# Mutations in an antibody Fv modelled against a RelE/ParE family toxin

The target was a type II toxin-antitoxin system RelE/ParE family toxin from Planctomycetota: MSLPVVLGPRAQADLRDAFTWYEQQQAGLGRRCLADIGVTFRHIGLFPQGYQQVEGDVRAAPTHRFPYRVYYRLLANEVYVLGVLPDRTDPRHHQRRLARD

The starting Fv was: VH: DVQLQESGPSLVKPSQTLSLTCSVTGDSIGNVIWSWIRKFPGNRLEYMGYVFSEEALSYNPSLKSRISITRDTSKNQYYLDLNSVTTEDTATYYCANNDLDYWGQGTLVTVSA VL: DIVLTQSPATLSVTPGNSVSLSCRASQSVSNYLHWYQQKSHESPRLLIKAVSERVSGIPSRFSGSGSGTDFTLSINSVETEDFGMYFCQQSSGAHYTFGGGTKLEIK

Folding the sequences together gives this model.
């Protein structure tokens, strides 16, 4: 059984930022980045308690091929994604944005 | 230029499924989330839902048993299916991006016996 | 669902005068409140995002304010092209909702 993954407003903006940044590096790379993030969303939906809590009830799941982390809460019948942020090793880390409501 | 265009039937009979297509054309867009919105007679807007992927989507709770939003990335299209329509589903249907700052022109769908 | 209540339903104004349109949310939407204009036979047009951020190309006579549950769209010195419908919309929850709209019409 897979829980639906619901994207909060910051997560939606983070996806656009990730797409734009990788498309600026190479055409088509943004699409690949978002596909990788989508795989992580699928894994979270299947195993919503499979990733460790990193702050309060917020959990973080790393992406596989691209250097992002998906921050989410597990709600009653859905996964609520708070943000999709670059990993600490990403060159953009000095501009890291924390997930917020 | 990025453009969104709704297409589909303008007349649907009660109890049938309303099926619409949103075609996105132009250069690459940074938009990964696609929304459907409808406007009823009397100027009331209703957000119907969005799709990112099969696992990441959200539907208006009032429509949840009847609605399906899907996509085909190879065609750069996304779709609305609304099952078991009634005359109360008569509306102008719009597709839009996640920020709702790019909208299609809208297509009027009349549900009538 | 978060209910957005817009008032007044209709606002009649002489061009050149200023107006304020109200949007009240049934619960806090933080700063995730947006304003749209829709003219006859056109698609909605985003004017203001995140309460007060004017979208590029929107005239400076449009401004937004408010917080939490009470929000205002102000139009300073209304022009004839401003007449039409205005909607607020919230994106705080997973499910977006629109207000019922305010019709701005010539007096």
């Amino acid at each position: 059984m897979s829980l639906p993954v619901v994207l909060g407003p910051r997560a939606q903006a983070d996806l656009r930022d990730a797409f734009t940044w990788y498309e600026q590096q190479q055409a088509g790379l943004g699409r690949r980045c978002l596909a990788d993030i989508g795989v992580t969303f699928r894994h979270i939906g299947l195993f919503p308690q499979g990733y460790q809590q990193v702050e309060g009830d917020v959990r973080a799941a790393p992406t596989h091929r691209f250097p992002y982390r998906v921050y989410y809460r597990l709600l009653a019948n859905e996964v609520y994604v708070l943000g999709v942020l670059p990993d600490r090793t990403d060159p953009r880390h000095h501009q890291r944005r924390l997930a917020r409501d | 230029d990025v453009q969104l265009q709704e297409s589909g039937p303008s007349l649907v009979k009660p109890s049938q499924t309303l099926s619409l297509t949103c075609s996105v054309t132009g250069d690459s867009i940074g938009n990964v989330i696609w929304s459907w919105i409808r406007k009823f007679p009397g100027n009331r807007l209703e957000y119907m839902g969005y799709v990112f992927s099969e696992e990441a989507l959200s539907y208006n709770p009032s429509l949840k048993s009847r609605i399906s939003i899907t996509r085909d990335t190879s065609k750069n299209q996304y779709y609305l299916d609304l099952n078991s329509v009634t005359t109360e589903d008569t509306a102008t249907y719009y597709c839009a991006n996640n920020d709702l700052d790019y909208w299609g022109q809208g297509t009027l769908v009349t549900v009538s016996a | 669902d978060i209910v957005l209540t817009q008032s007044p339903a209709t606002l009649s104004v002489t061009p050149g005068n200023s107006v304020s349109l109200s949007c009240r949310a049934s619960q806090s939407v933080s700063n995730y409140l947006h304003w749209y204009q829709q003219k006859s036979h056109e698609s909605p047009r985003l004017l203001i995002k995140a309460v007060s951020e004017r979208v590029s190309g929107i005239p400076s006579r449009f401004s937004g304010s408010g917080s939490g549950t009470d929000f205002t769209l102000s139009i300073n010195s209304v022009e004839t092209e401003d007449f039409g419908m205005y909607f607020c919309q919230q994106s705080s929850g997973a499910h977006y909702t629109f207000g019922g709209g305010t019709k701005l019409e010539i007096k």

The site comprised the target's V5–L7 strand and neighbouring helices, with hydrophobic L15, F19, L34 and F41 and basic R16 and R42. All structures and binding outcomes were computed predictions, not measurements. Numbering is sequential along each chain; binder residues are marked VH or VL, and the others are the target's. Each variant was compared with the baseline, the best design up to that point.

## VH F52I + E55L

In CDR-H2, VH F52 lay against target L7, L15, L34 and F41, while VH E55 touched R42 and hydrogen-bonded to V5, backbone to backbone. Predicted binding was reduced. The variant could not be placed reliably; isoleucine may have underfilled the hydrophobic patch, or leucine suited R42 poorly.

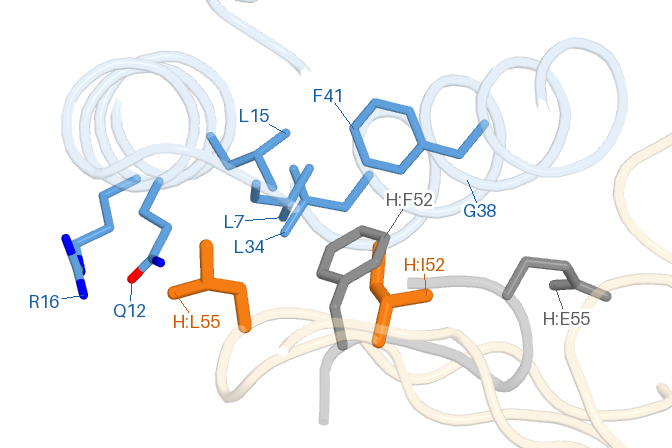
VH F52I + E55L near target L7, L15, L34 and F41, with old side chains gray, new ones orange and target residues blue. Dashes in these pictures mark polar contacts in a single prediction; the text goes by what most predictions agree on, which may be fewer bonds.

## VH Y50W + VL Y32D

VH Y50 rested on target L7 and hydrogen-bonded to its backbone; VL Y32 touched P9. The variant was a poorer predicted binder, with an uncertain position. Tryptophan lacks tyrosine's hydroxyl and aspartate offers proline little nonpolar surface, so either could have been responsible.

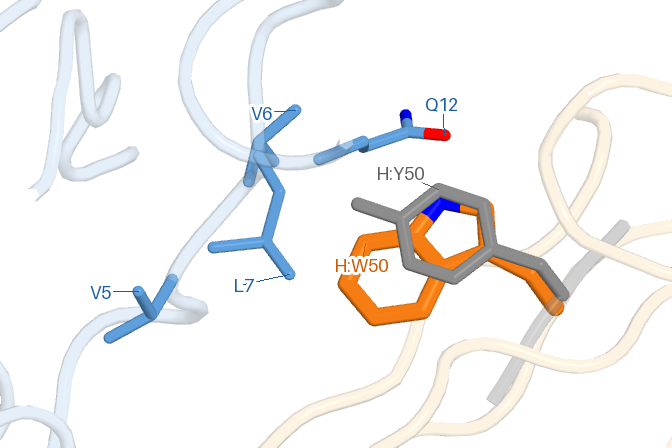
VH Y50W, overlaid on the baseline pose, near target V5, V6, L7 and Q12.

## VH G30I + I33L

In CDR-H1, VH G30 grazed target R16 and F19, and VH I33 contacted L7, Q12 and L15. The result was a predicted loss. No dependable complex emerged, possibly because replacing glycine restricted the loop or leucine's different branching fitted less well.

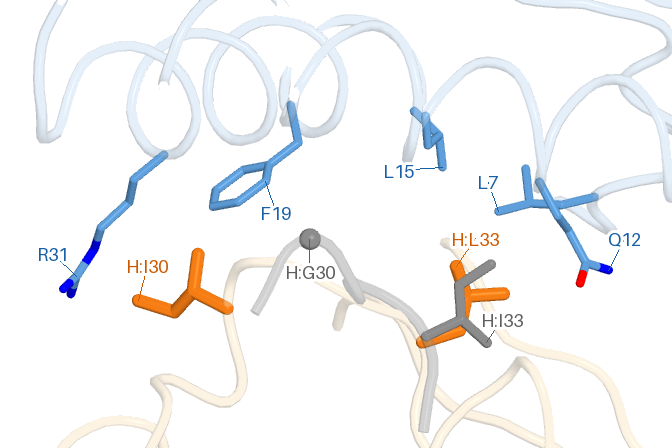
VH G30I + I33L near target L7, Q12, L15 and F19.

## VH E55D + L57F

VH E55 contacted target V5 and R42, whereas VH L57 only brushed V5 and V6. Predicted binding was essentially unchanged, and the baseline was retained. VH D55 added a salt bridge to R42, and VH F57 a backbone hydrogen bond to V5. However, the pose shifted, separating VH V32 from L15 and VL Y32 from P9 and breaking the VL Y96 hydrogen bond to Q12. Gains and losses may have cancelled.

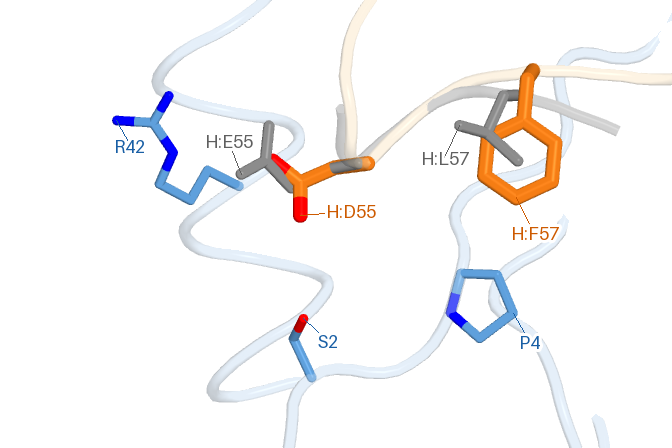
VH E55D + L57F near target S2, P4 and R42.

## VL S91L + Y96W

In CDR-L3, VL S91 skimmed target P9 and VL Y96 hydrogen-bonded to Q12. The variant was inferior by the score. Its placement was unresolved, but added bulk or the missing tyrosine hydroxyl could have mattered.

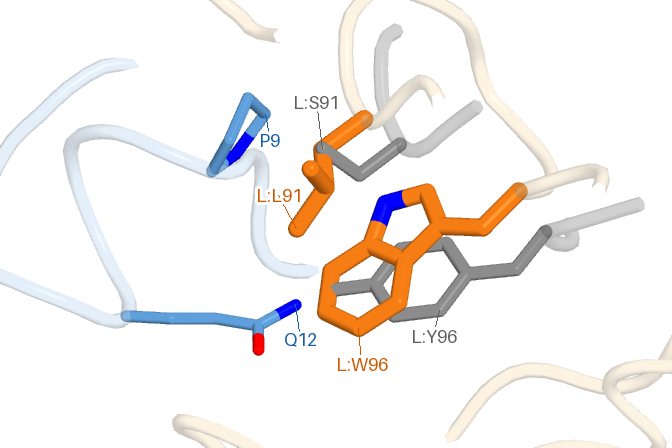
VL S91L + Y96W near target P9 and Q12.

## VL Y32K + S91G

VL Y32 lay against target P9, which VL S91 scarcely reached. Predicted binding was reduced, and no trustworthy arrangement was found. Lysine removed an aromatic surface and may have been repelled by target R10; glycine may have loosened CDR-L3.

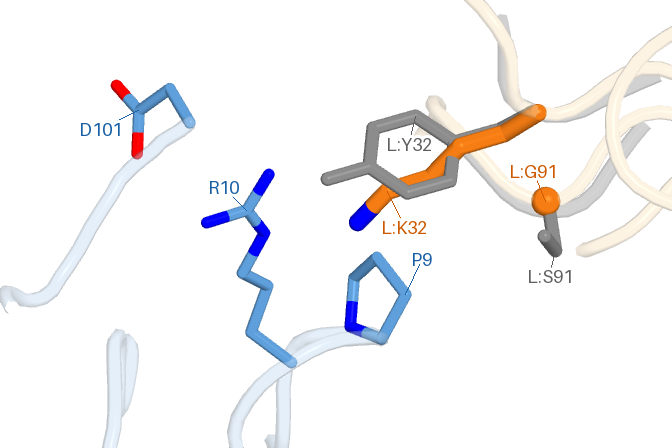
VL Y32K + S91G, overlaid on the baseline pose, near target P9, R10 and D101.

## VL Y32L + S92G

This pair replaced the tyrosine on target P9 and a serine marginally touching P9 and Y80. It gave a poorer predicted binder without a well-defined complex. Nonpolar character alone may not have substituted for the ring, although the glycine could equally have been the cause.

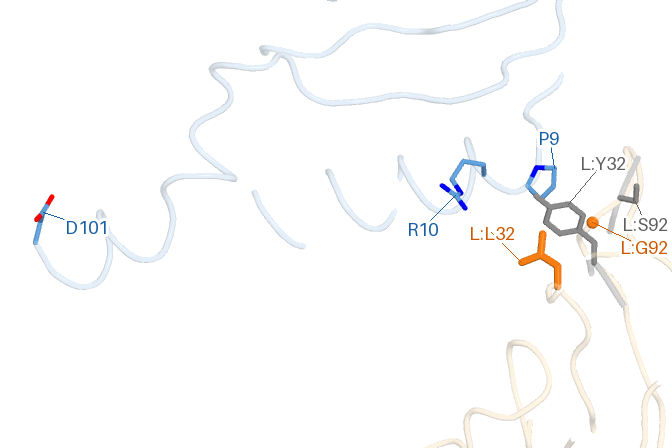
VL Y32L + S92G near target P9, R10 and D101.

## VH G30S + L57S

VH G30 had only faint contact with target R16 and F19, as did VH L57 with V5 and V6. A predicted loss followed, and the binding mode was uncertain. Such weak original contacts did not explain the result.

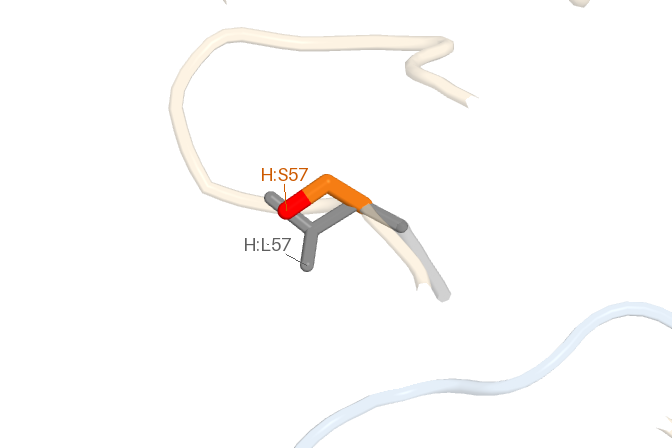
VH L57S, overlaid on the baseline pose, with no target residue close enough to draw.

## VH V32F + N98Q

VH V32 sat against target L15, F19 and L34, while VH N98 in CDR-H3 hardly reached Q12 and R16. Predicted binding was greatly improved, and this variant became the baseline. VH F32 contacted F19, R31 and L34, and VH Q98 lay along Q12, hydrogen-bonding to its backbone. Elsewhere, VH D27 gained a salt bridge to R31 and VL Y32 left P9. The ring probably covered the helical surface more fully and the longer amide reached a new partner, but their contributions were not separated.

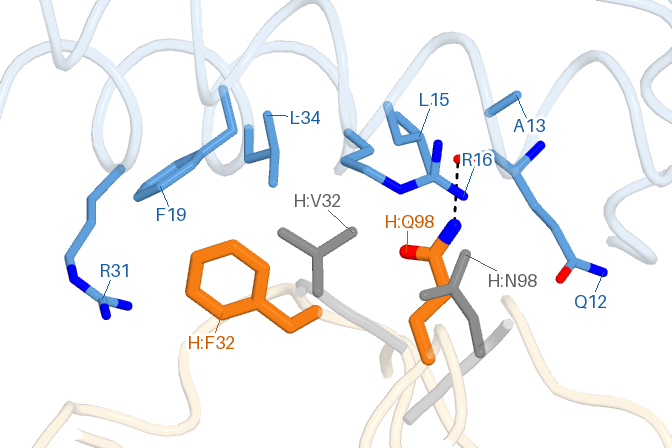
VH V32F + N98Q near target Q12, F19, R31 and L34.

## VH D27S + D99E

VH D27 formed a salt bridge with target R31, and VH D99 with R16. The variant was inferior by the score. VH E99 kept its bridge, but VH S27 only grazed R31. The lost charge pair may have gone uncompensated, or the longer glutamate fitted less comfortably.

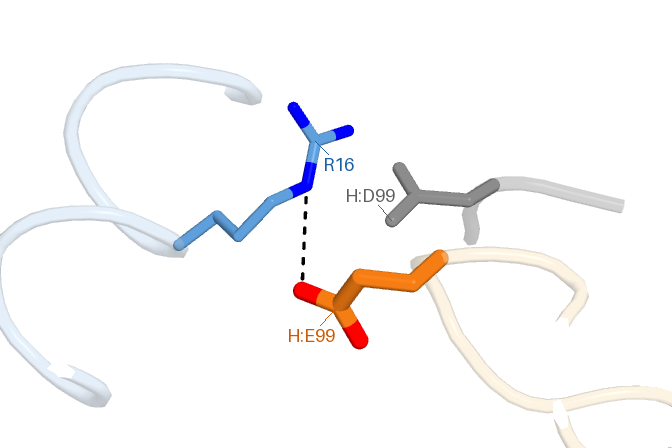
VH D99E beside target R16.

## VH D27G + E55R

Both original residues were acids beside target arginines: VH D27 paired with R31, and VH E55 lay against R42. The predicted loss was large. No credible pose remained to inspect, but repulsion between VH R55 and R42 plausibly compounded the removal of the acid near R31.

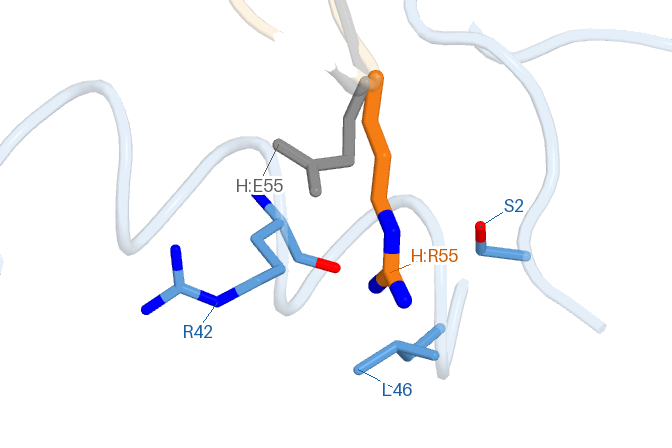
VH E55R, overlaid on the baseline pose, near target S2, R42 and L46.

## VH E55Y + VL S92R

VH E55 contacted target V5 and R42, and VL S92 brushed P9. Predicted binding was reduced. VH Y55 kept those contacts and hydrogen-bonded to R42, VL R92 formed a salt bridge with target D101, and VH D99 lost its packing against R16. The new bonds may not have repaid that loss or the added positive charge facing an arginine-rich site.

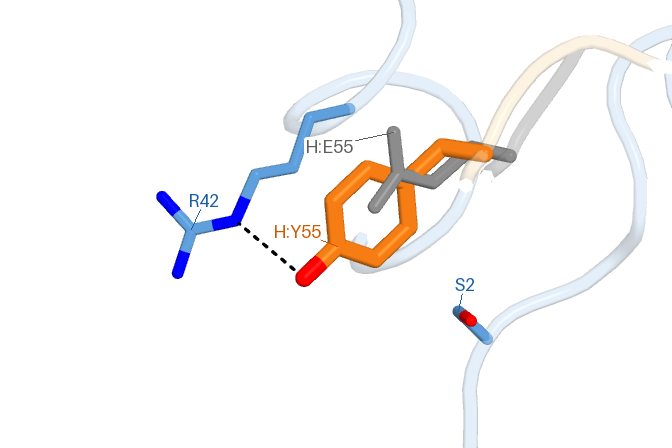
VH E55Y near target S2 and R42.

## VH D27Y + L57F

VH D27 was paired with target R31, and VH L57 by now had a backbone hydrogen bond to V5. The variant was a better predicted binder and became the baseline. VH F57 kept that bond and added packing against P4, while VH Y27 lightly touched F19 and R31. The R31 salt bridge was therefore dispensable here. Ring contact with proline may have helped, though VH L57F had brought no net gain alongside E55D.

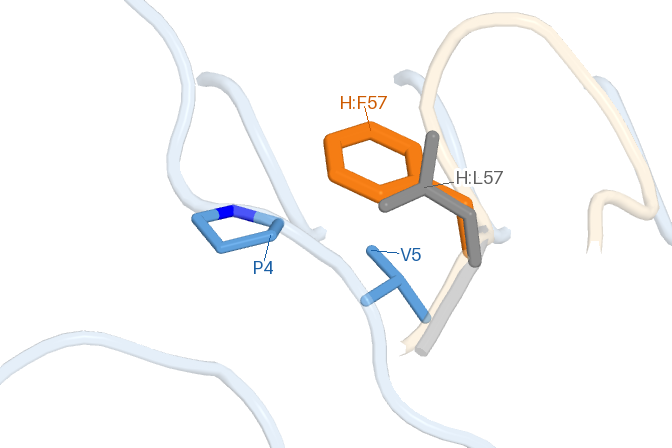
VH L57F near target P4 and V5.

## VL S92D + Y96K

VL S92 grazed target P9, and VL Y96 now had only marginal contact with Q12. Predicted binding was improved, and both mutations were carried forward. VL D92 formed a salt bridge with R10, and VL K96 hydrogen-bonded to Q12. Two weak contacts had become specific polar ones, and either or both could explain the gain.

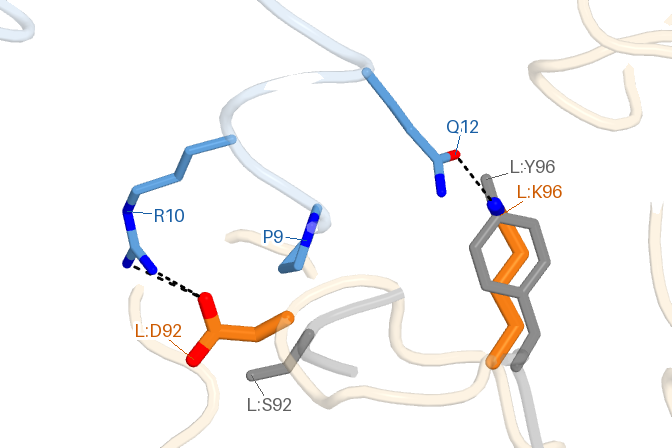
VL S92D + Y96K near target P9, R10 and Q12.

## VH I33Y + VL Y32R

VH I33 rested against target L7 and Q12, while VL Y32 just reached R10. This was a much poorer predicted binder. VH Y33 held no consistent target contact, and VL R32 placed its positive charge close to R10. Lost packing and charge repulsion probably both contributed.

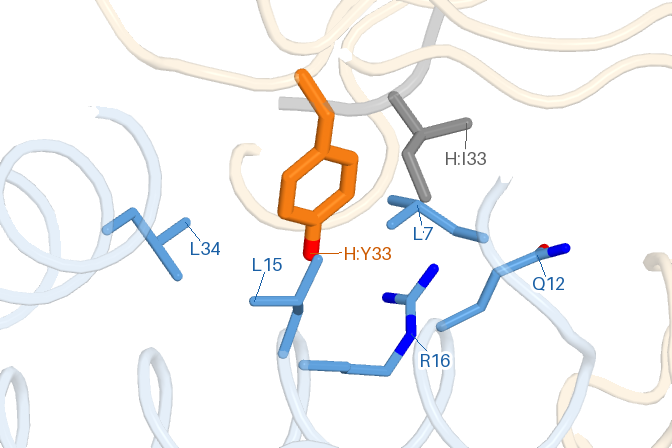
VH I33Y near target L7, Q12 and L15.

## The best design and the target's preferences

The best design carried VH D27Y + V32F + L57F + N98Q and VL S92D + Y96K: VH: DVQLQESGPSLVKPSQTLSLTCSVTGYSIGNFIWSWIRKFPGNRLEYMGYVFSEEAFSYNPSLKSRISITRDTSKNQYYLDLNSVTTEDTATYYCANQDLDYWGQGTLVTVSA VL: DIVLTQSPATLSVTPGNSVSLSCRASQSVSNYLHWYQQKSHESPRLLIKAVSERVSGIPSRFSGSGSGTDFTLSINSVETEDFGMYFCQQSDGAHKTFGGGTKLEIK

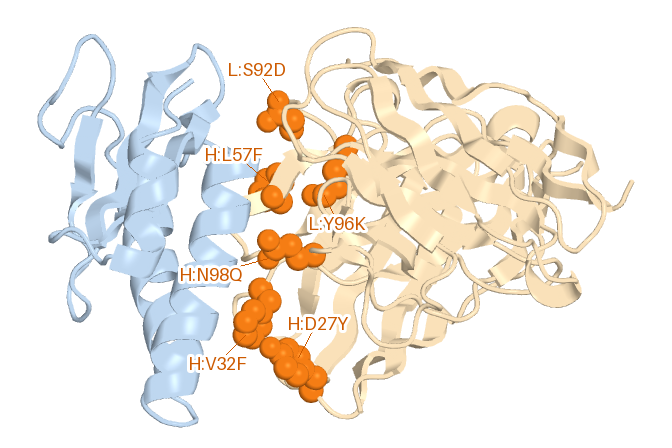
The final complex, with the target pale blue, the binder pale orange and side chains differing from the start as orange spheres.

Its interface was confidently modelled, and its predicted binding was greatly improved over the start. Because mutations came in pairs, individual preferences remain inferences.

The predictions favored a largely aromatic VH surface: F32 against target F19, R31 and L34, F52 against L7, L15 and F41, and the smaller I33 against L7 and Q12. Along the target strand, they favored VH Y50 hydrogen-bonded to the L7 backbone and backbone pairing of VH E55 and F57 with V5, with the F57 ring on P4. Target Q12 was served by long hydrogen-bond donors, VH Q98 and VL K96. Acids suited the target arginines, with VH D99 at R16, VL D92 at R10 and VH E55 beside R42, although R31 accommodated packing by VH Y27 instead.

The predictions disfavored variants that put positive charge near target R10 or R42, as well as every tested pair that replaced VH G30, I33, Y50 or F52, or VL Y32 or S91. New polar bonds brought no predicted gain in variants that also lost existing packing against target L15 and P9 through a shifted pose, or against R16.